# A minibinder against a Pseudomonas histidine kinase

The binder covered a patch of a Pseudomonas histidine kinase made of a largely hydrophobic helix face, the loop after it and the acidic start of the next helix. Both the structures and the outcomes here were computed, and no affinity was measured.

Target sequence, possibly one domain of the protein: MLNGHEWQQLHAAFLSNSQTLMCRADECLSHLELISDDRDAMECLLSTLQHLAREAHTHGIATVCGFARQLHDLLDSATAARQLPPKALPALKRCFVLMSWQLELIDPRSGSLTLDESEERDLLNAFACQCGLGARKENRGITPSWQVNPEQCDVPLT

Starting binder, 63 residues: DSLAERIRRVYERQVRRGELAEAREFLDFLERSVERAAGISPETRRAIRELIERLREELEERA

The two are predicted to dock like this:
Amino acid sequence: MLNGHEWQQLHAAFLSNSQTLMCRADECLSHLELISDDRDAMECLLSTLQHLAREAHTHGIATVCGFARQLHDLLDSATAARQLPPKALPALKRCFVLMSWQLELIDPRSGSLTLDESEERDLLNAFACQCGLGARKENRGITPSWQVNPEQCDVPLT
Amino acid sequence: DSLAERIRRVYERQVRRGELAEAREFLDFLERSVERAAGISPETRRAIRELIERLREELEERA
Repeated sequence: MLNGHEWQQLHAAFLSNSQTLMCRADECLSHLELISDDRDAMECLLSTLQHLAREAHTHGIATVCGFARQLHDLLDSATAARQLPPKALPALKRCFVLMSWQLELIDPRSGSLTLDESEERDLLNAFACQCGLGARKENRGITPSWQVNPEQCDVPLT
Repeated sequence: DSLAERIRRVYERQVRRGELAEAREFLDFLERSVERAAGISPETRRAIRELIERLREELEERA
């Protein structure tokens, strides 16, 4: 367990790198607003989410790691359908906005996020629905790839 | 720094960038999240609620 001072000293690179990654994501989203099937922008978003998830995992930030992994898998599945539907992009942007807020509100002394985290699940479900990937509801009879193990987002951060 | 200080920092950055709609969405998000958060003391919840109200008033004055 790290106190706030130790956490910030050990993880300063994570916080800085996360800001850079979120800026990159914002640029990619802006390109997608102009060119909805911009494959380079889609690949950039996927790479950015993967990088962020790996950084968050390495530094023990379970909330961000889980959110980024789930969004990555969902976006990856959506791009297999070639192009995002028009309503999917606003839903995707809302996911990135929430992620950026989570990164800004992390307690620098402990690396923890003290706010309610139900919003990320709602936004992921909204994006999935807009992509035609289906909600995380059990009544579909199958588990979408991004919902195979919800506890993956809860990778031990002890 | 406190949660209130981190919140004000995010809000002020959004306003300086001219992202007033995003600032409103941020305050809406905070209102929902603070009311649902299990790990926040009643004192902190009250302080953040008061902060959100003040920031909403500031945002309306800018609009």

From the binder's first helix, Arg6 lay along target residues Leu105 to Pro108, while Val10 and Arg13 met target Glu104. From its second helix, Phe26 and Phe29 flanked target Trp101, and Arg32 and Arg36 formed salt bridges with target Glu119. Binder Ser33 and Ala37 rested against target Leu115.

Each mutant was made from, and compared with, the best design so far, called the incumbent. All swaps were in the binder.

## D1S, F29Y, A37S

With D1S, F29Y and A37S, the binder was predicted to bind better, and this mutant became the incumbent. Binder Tyr29 kept the phenylalanine's packing against target Leu98, Trp101 and Glu119, though not Leu115. In the loop after the second helix, binder Ser37 stayed against target Leu115 and added a hydrogen bond to the Asp116 backbone, which alanine's side chain cannot make. Binder Ser1 lost a faint contact with target Pro108. The new bond may have helped, but no swap was tested alone.

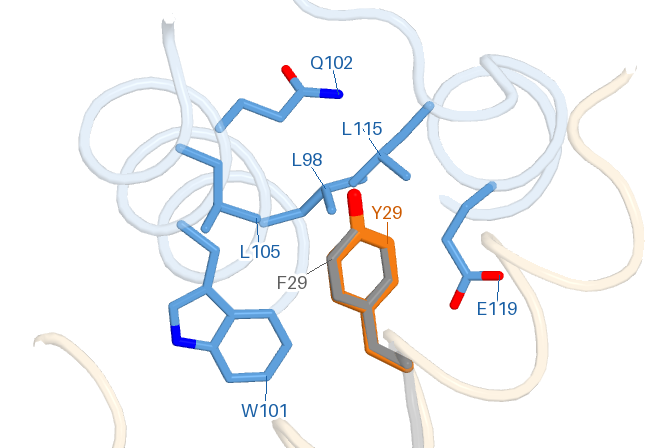
F29Y beside target Leu98, Trp101, Leu115 and Glu119, with the old side chain gray, the new one orange and target residues blue. Throughout, dashed lines are the polar contacts of just the one model drawn; the discussion ignores those that don't recur across predictions.

## E22R, L30K, S33I

The variant E22R, L30K, S33I gave a large loss in predicted affinity and was dropped. It could not be placed reliably on the target, so its contacts were unknown. Binder Leu30 had sat at the edge of target Leu105 and Leu115, where a charged lysine would plausibly be unwelcome, but either other swap could have contributed.

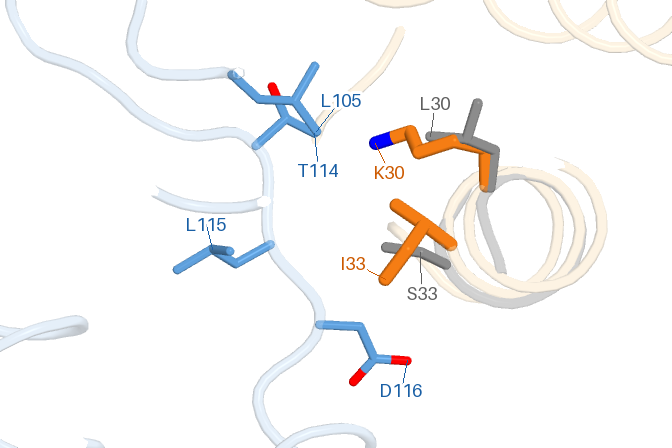
S33I and L30K near target Leu105, Thr114, Leu115 and Asp116.

## E25L, S33N

Adding E25L and S33N was expected to weaken binding, so the incumbent stayed. In the second helix, binder Leu25 packed against target Trp101 and binder Asn33 against target Leu115, where the old residues had only brushed them. These closer contacts did not explain the loss.

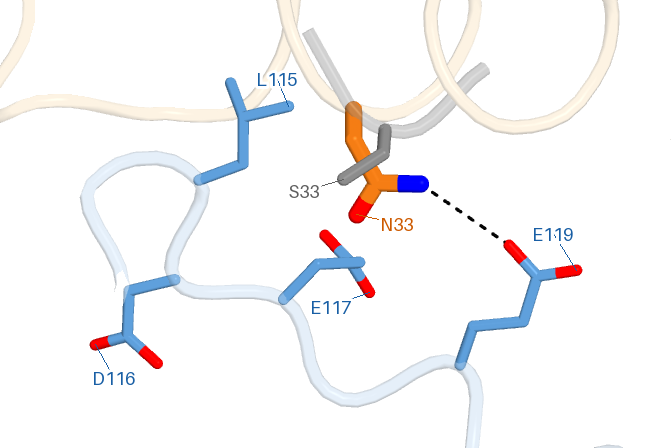
S33N near target Leu115, Asp116 and Glu119.

## S33A, A63L

Once S33A and A63L were made, the binder was predicted to bind better, and both swaps were carried forward. Binder Ala33 only grazed target Asp116, and Leu63, at the binder's C-terminus, had no lasting contact with the target. No new interaction accounted for the gain. Alanine favors helices more than serine does and may have steadied the second helix, though the two swaps were not separated.

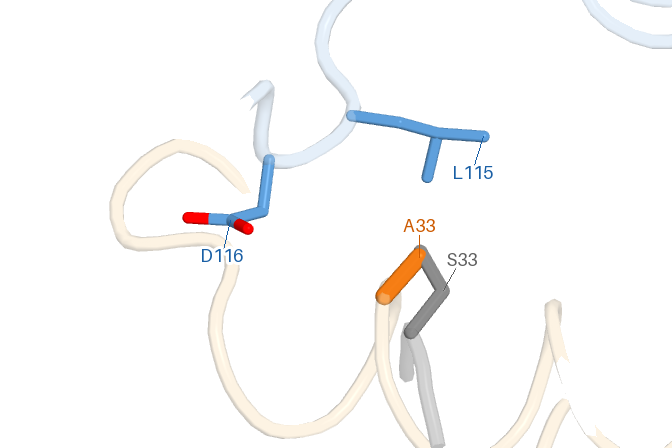
S33A beside target Leu115 and Asp116.

## V10M, A33Y

The variant V10M, A33Y showed a steep fall in predicted affinity and was set aside. Binder Met10 reached target Trp101 as well as Glu104, and binder Tyr33 leaned on target Leu115. Other contacts appeared too, but binder Arg6 lost its packing along target Ile106, Asp107 and Pro108. The added bulk may have shifted the binder away from that loop.

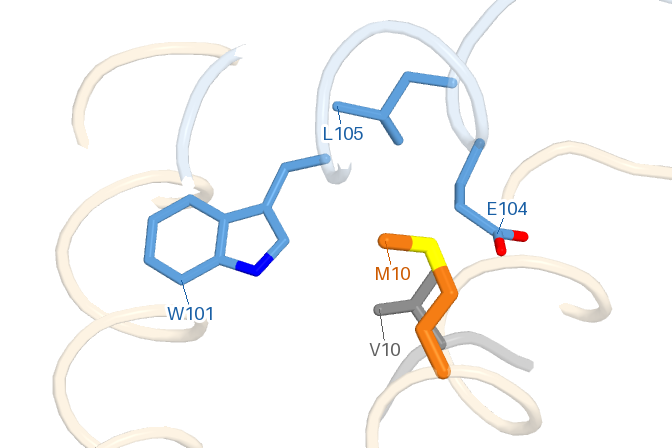
V10M beside target Trp101, Glu104 and Leu105.

## E22L, D28A, A33S

Adding E22L, D28A and A33S left predicted binding about the same, and the incumbent was kept. Binder Leu22 packed against target Val97 and Trp101, which the glutamate had only skimmed. Binder Ser33 met target Leu115, and position 28 stayed out of the interface. Binder Gln14 also gained a hydrogen bond to target Trp101, and binder Arg36 recovered its starting salt bridge with target Glu119. Any benefit may have been offset by giving up the alanine at 33.

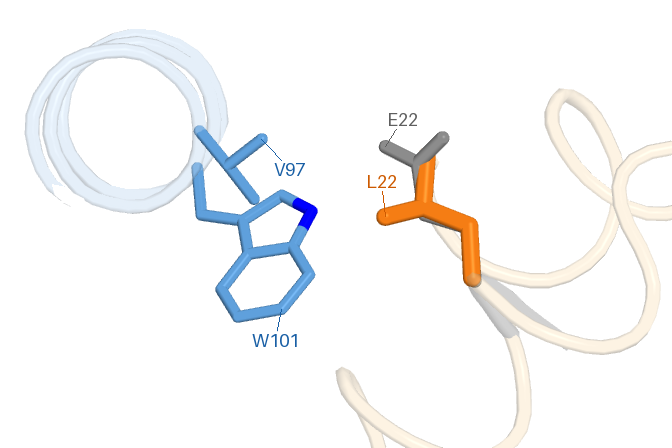
E22L beside target Val97 and Trp101.

## R6W, Q14F

With R6W and Q14F, the binder was predicted to bind far worse, and neither swap was kept. Binder Arg6 had hydrogen-bonded to the backbone of target Leu105 and stretched along the loop to Pro108, whereas Trp6 touched only Pro108. New packing on target Trp101 from binder Phe14, Glu22 and Glu25 did not compensate. A rigid ring probably could not replace a long, flexible hydrogen-bond donor here.

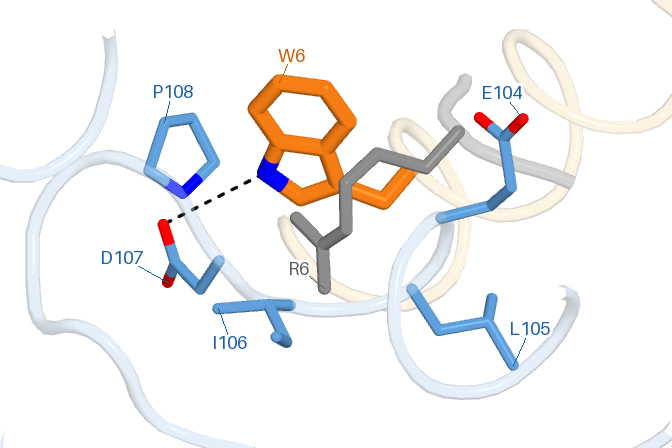
R6W beside target residues Glu104 to Pro108.

## R13Y, Y29R

The variant R13Y, Y29R brought a large predicted loss of affinity and was discarded. Binder Tyr13 gave up the salt bridge with target Glu104 and found no other partner. Binder Arg29 paired with target Glu119 and touched Leu123, but left Leu98 and Trp101. Binder Phe26 also lost target Leu105, and binder Arg6 lost part of the loop. One new salt bridge apparently could not pay for the old one and the lost packing.

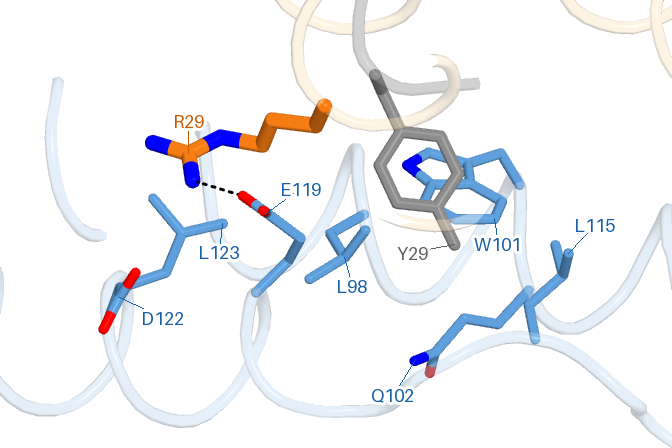
Y29R among target Leu98, Trp101, Glu119 and Leu123.

## I7Q, E22V, F26W

Adding I7Q, E22V and F26W was expected to make binding much weaker, and the incumbent remained. No dependable bound arrangement emerged. Binder Phe26 had fitted against target Trp101 and Leu105, with binder Ile7 at the fringe of Leu105. A larger ring or a polar glutamine could each have disturbed this hydrophobic cluster.

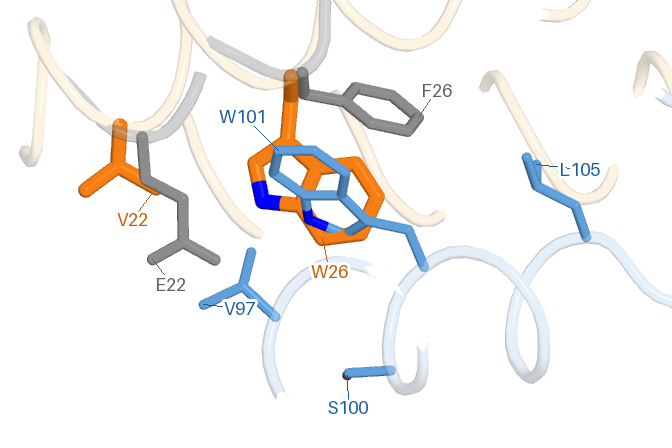
F26W and E22V laid onto the earlier design's pose, near target Val97, Trp101 and Leu105.

## E22V, R36E

When E22V and R36E were made, the binder was predicted to bind worse, so the mutant was dropped. Binder Val22 skimmed target Val97 and Trp101 as the glutamate had. Binder Glu36 still lay against target Asp116 but lost the arginine's hydrogen bond to Ser118. It also put a negative charge near target Asp116 and Glu119, making R36E the likelier cause.

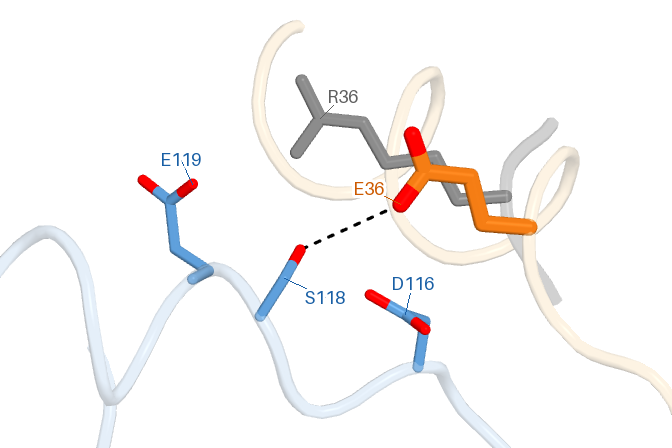
R36E beside target Asp116, Ser118 and Glu119.

## Y29H, R36K

The variant Y29H, R36K gave a predicted affinity loss and was not kept. Binder His29 retained the tyrosine's partners and added a hydrogen bond to target Glu119. Binder Lys36 matched the arginine's contacts with target Asp116 and Ser118. The contacts therefore offered no explanation, although a smaller, more polar ring may cover target Leu98 and Trp101 less well.

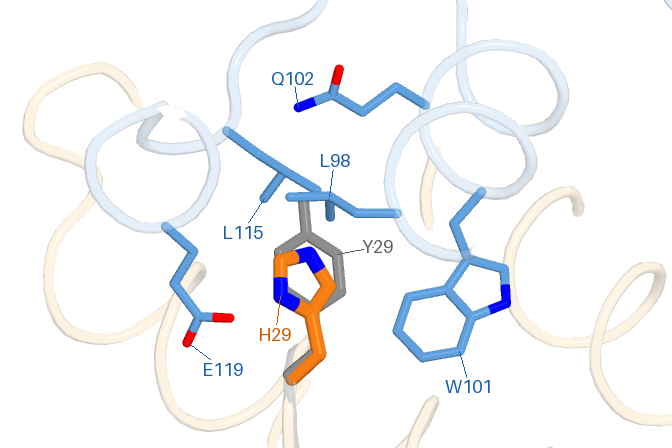
Y29H among target Leu98, Trp101, Leu115 and Glu119.

## E22Y, F26W, D28V

Adding E22Y, F26W and D28V sharply weakened predicted binding, leaving the incumbent in place. Binder Trp26 kept target Trp101 but lost Leu105. Binder Tyr22 packed against target Val97, binder Val28 stayed clear of the target, and binder Ser37 gained a hydrogen bond to the target's Thr114 backbone. Both mutants containing F26W had now fared badly, suggesting that tryptophan fitted this site poorly.

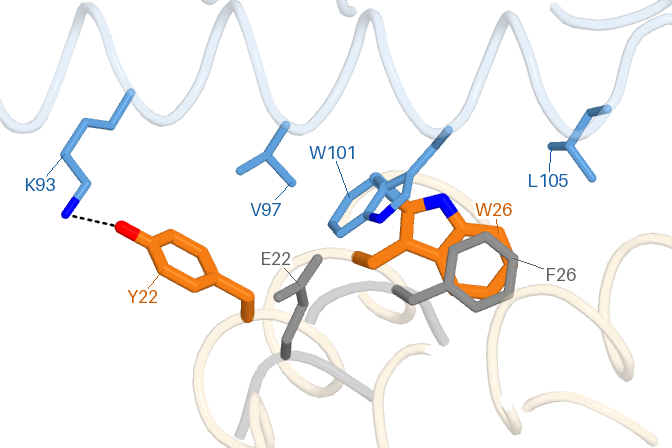
F26W and E22Y near target Val97, Trp101 and Leu105.

## Y29I, S37F

With Y29I and S37F, the binder was predicted to bind far worse, and the mutant was set aside. Its position on the target was too uncertain to read contacts from. Isoleucine removed the binder's flat ring beside target Trp101, and phenylalanine replaced the small hydroxyl that had bonded to the target's Asp116 backbone. Either could have been responsible.

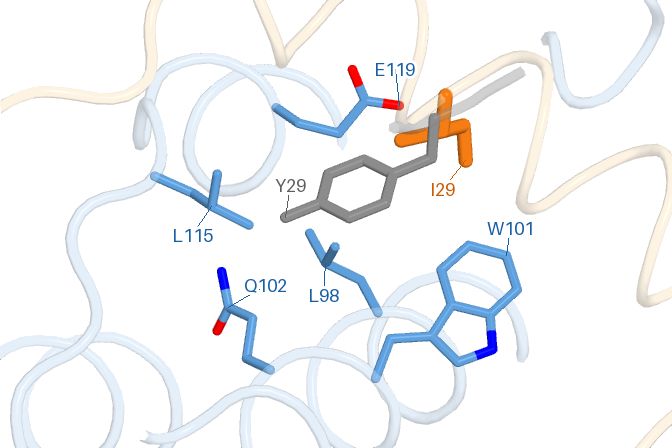
Y29I laid onto the earlier design's pose, near target Leu98, Trp101 and Glu119.

## E25F, Y29H

The variant E25F, Y29H showed a large drop in predicted affinity and was discarded. Binder Phe25 reached target Arg94, Val97 and Leu123, and binder His29 again bonded to target Glu119. The first helix gained contacts, including a salt bridge from binder Arg17 to target Asp26, but binder Phe26 came off target Leu105. The binder may have traded central packing for contacts at the rim.

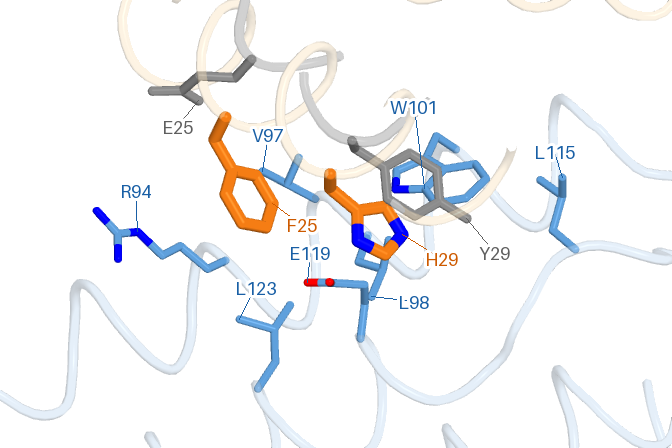
Y29H and E25F near target Arg94, Val97, Trp101, Glu119 and Leu123.

## L3F, Y29H, R36M

Adding L3F, Y29H and R36M was expected to weaken binding greatly, so the incumbent stood. Near the binder's N-terminus, Phe3 packed against target Leu105 and Leu115 more closely than leucine had, and binder His29 behaved as before. Binder Met36 stayed against target Asp116 but lost the hydrogen bond to Ser118. Removing a positive charge from this acidic corner may have added to any cost of the histidine.

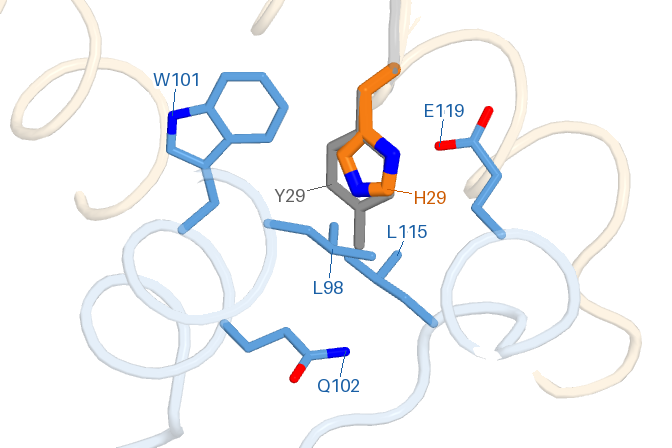
Y29H beside target Leu98, Trp101 and Glu119.

## A33K, R36Q, I40S

Once A33K, R36Q and I40S were made, the binder was predicted to bind far worse, and the swaps were dropped. Binder Lys33 packed against target Leu115 and bonded to the Asp116 backbone. Binder Gln36 bonded to target Asp116 instead of Ser118, and binder Ser40 lost the isoleucine's light touch on target Thr114 and Leu115. Despite small gains elsewhere, binder Arg6 no longer packed along target Leu105 to Asp107. As with Tyr33, a large residue here may have displaced the binder.

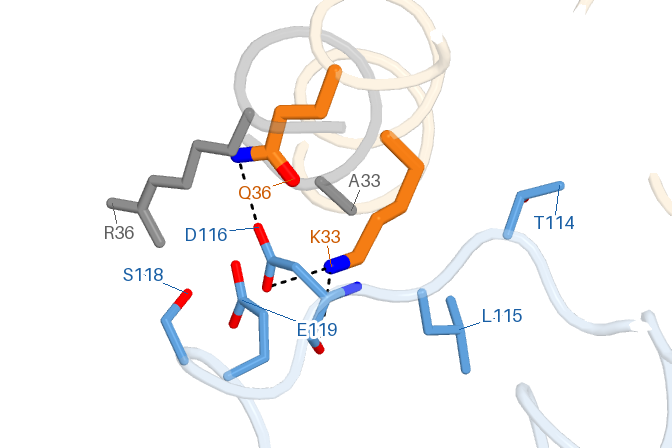
A33K and R36Q near target Leu115, Asp116, Ser118 and Glu119.

## R13Y, E22M, S37N

The variant R13Y, E22M, S37N gave a large predicted affinity loss and was not kept. Binder Tyr13 again lost the salt bridge with target Glu104, while binder Met22 packed against target Trp101. Binder Asn37 bonded to the target's Thr114 backbone, leaving Leu115 and Asp116. Binder Arg6 slipped off target Ile106 to Pro108. It had also loosened in the earlier R13Y mutant, so the salt bridge may have helped position the first helix.

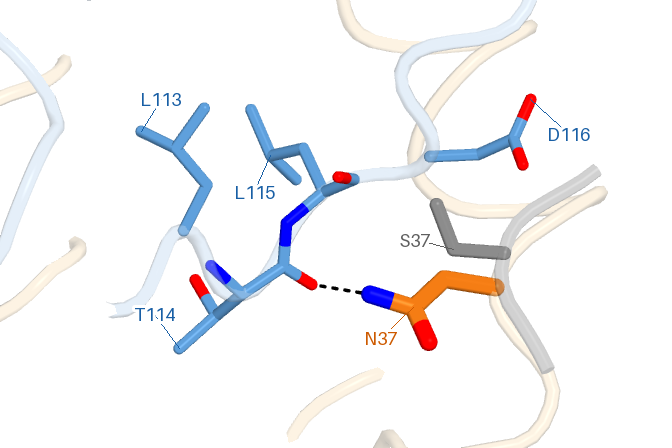
S37N beside target Thr114, Leu115 and Asp116.

## The final design and what the target wanted

The best design carried D1S, F29Y, S33A, A37S and A63L. It was predicted to bind better than the starting binder, with a confidently modelled interface.

Final binder: SSLAERIRRVYERQVRRGELAEAREFLDYLERAVERSAGISPETRRAIRELIERLREELEERL

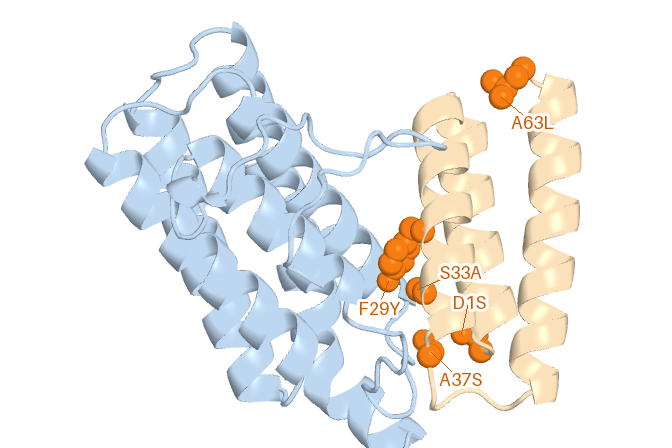
The final complex, with the target pale blue, the binder pale orange and side chains that differ from the start as orange spheres.

Every mutant combined swaps, so preferences at single positions remained inferences. At the center, the predictions favored binder Phe26 against target Trp101 and Leu105, and binder Tyr29 against target Leu98, Trp101 and Glu119. Mutants with tryptophan at 26, or histidine, arginine or isoleucine at 29, all fared worse.

Around those rings, the predictions favored keeping the binder's arginines. Arg6 followed the target's loop and bonded to the Leu105 backbone, Arg13 paired with target Glu104 alongside the compact Val10, Arg32 (never varied) paired with target Glu119, and Arg36 met target Asp116 and Ser118. Facing target Leu115 and Asp116, small side chains did best: alanine or serine at binder position 33, and serine at 37, where it could bond to the target's backbone.

The predictions argued against bulk at 33 and 37, against a negative charge at 36, and against giving up these anchors for extra hydrophobic contact at the rim, which brought no predicted gain in the mutants tried.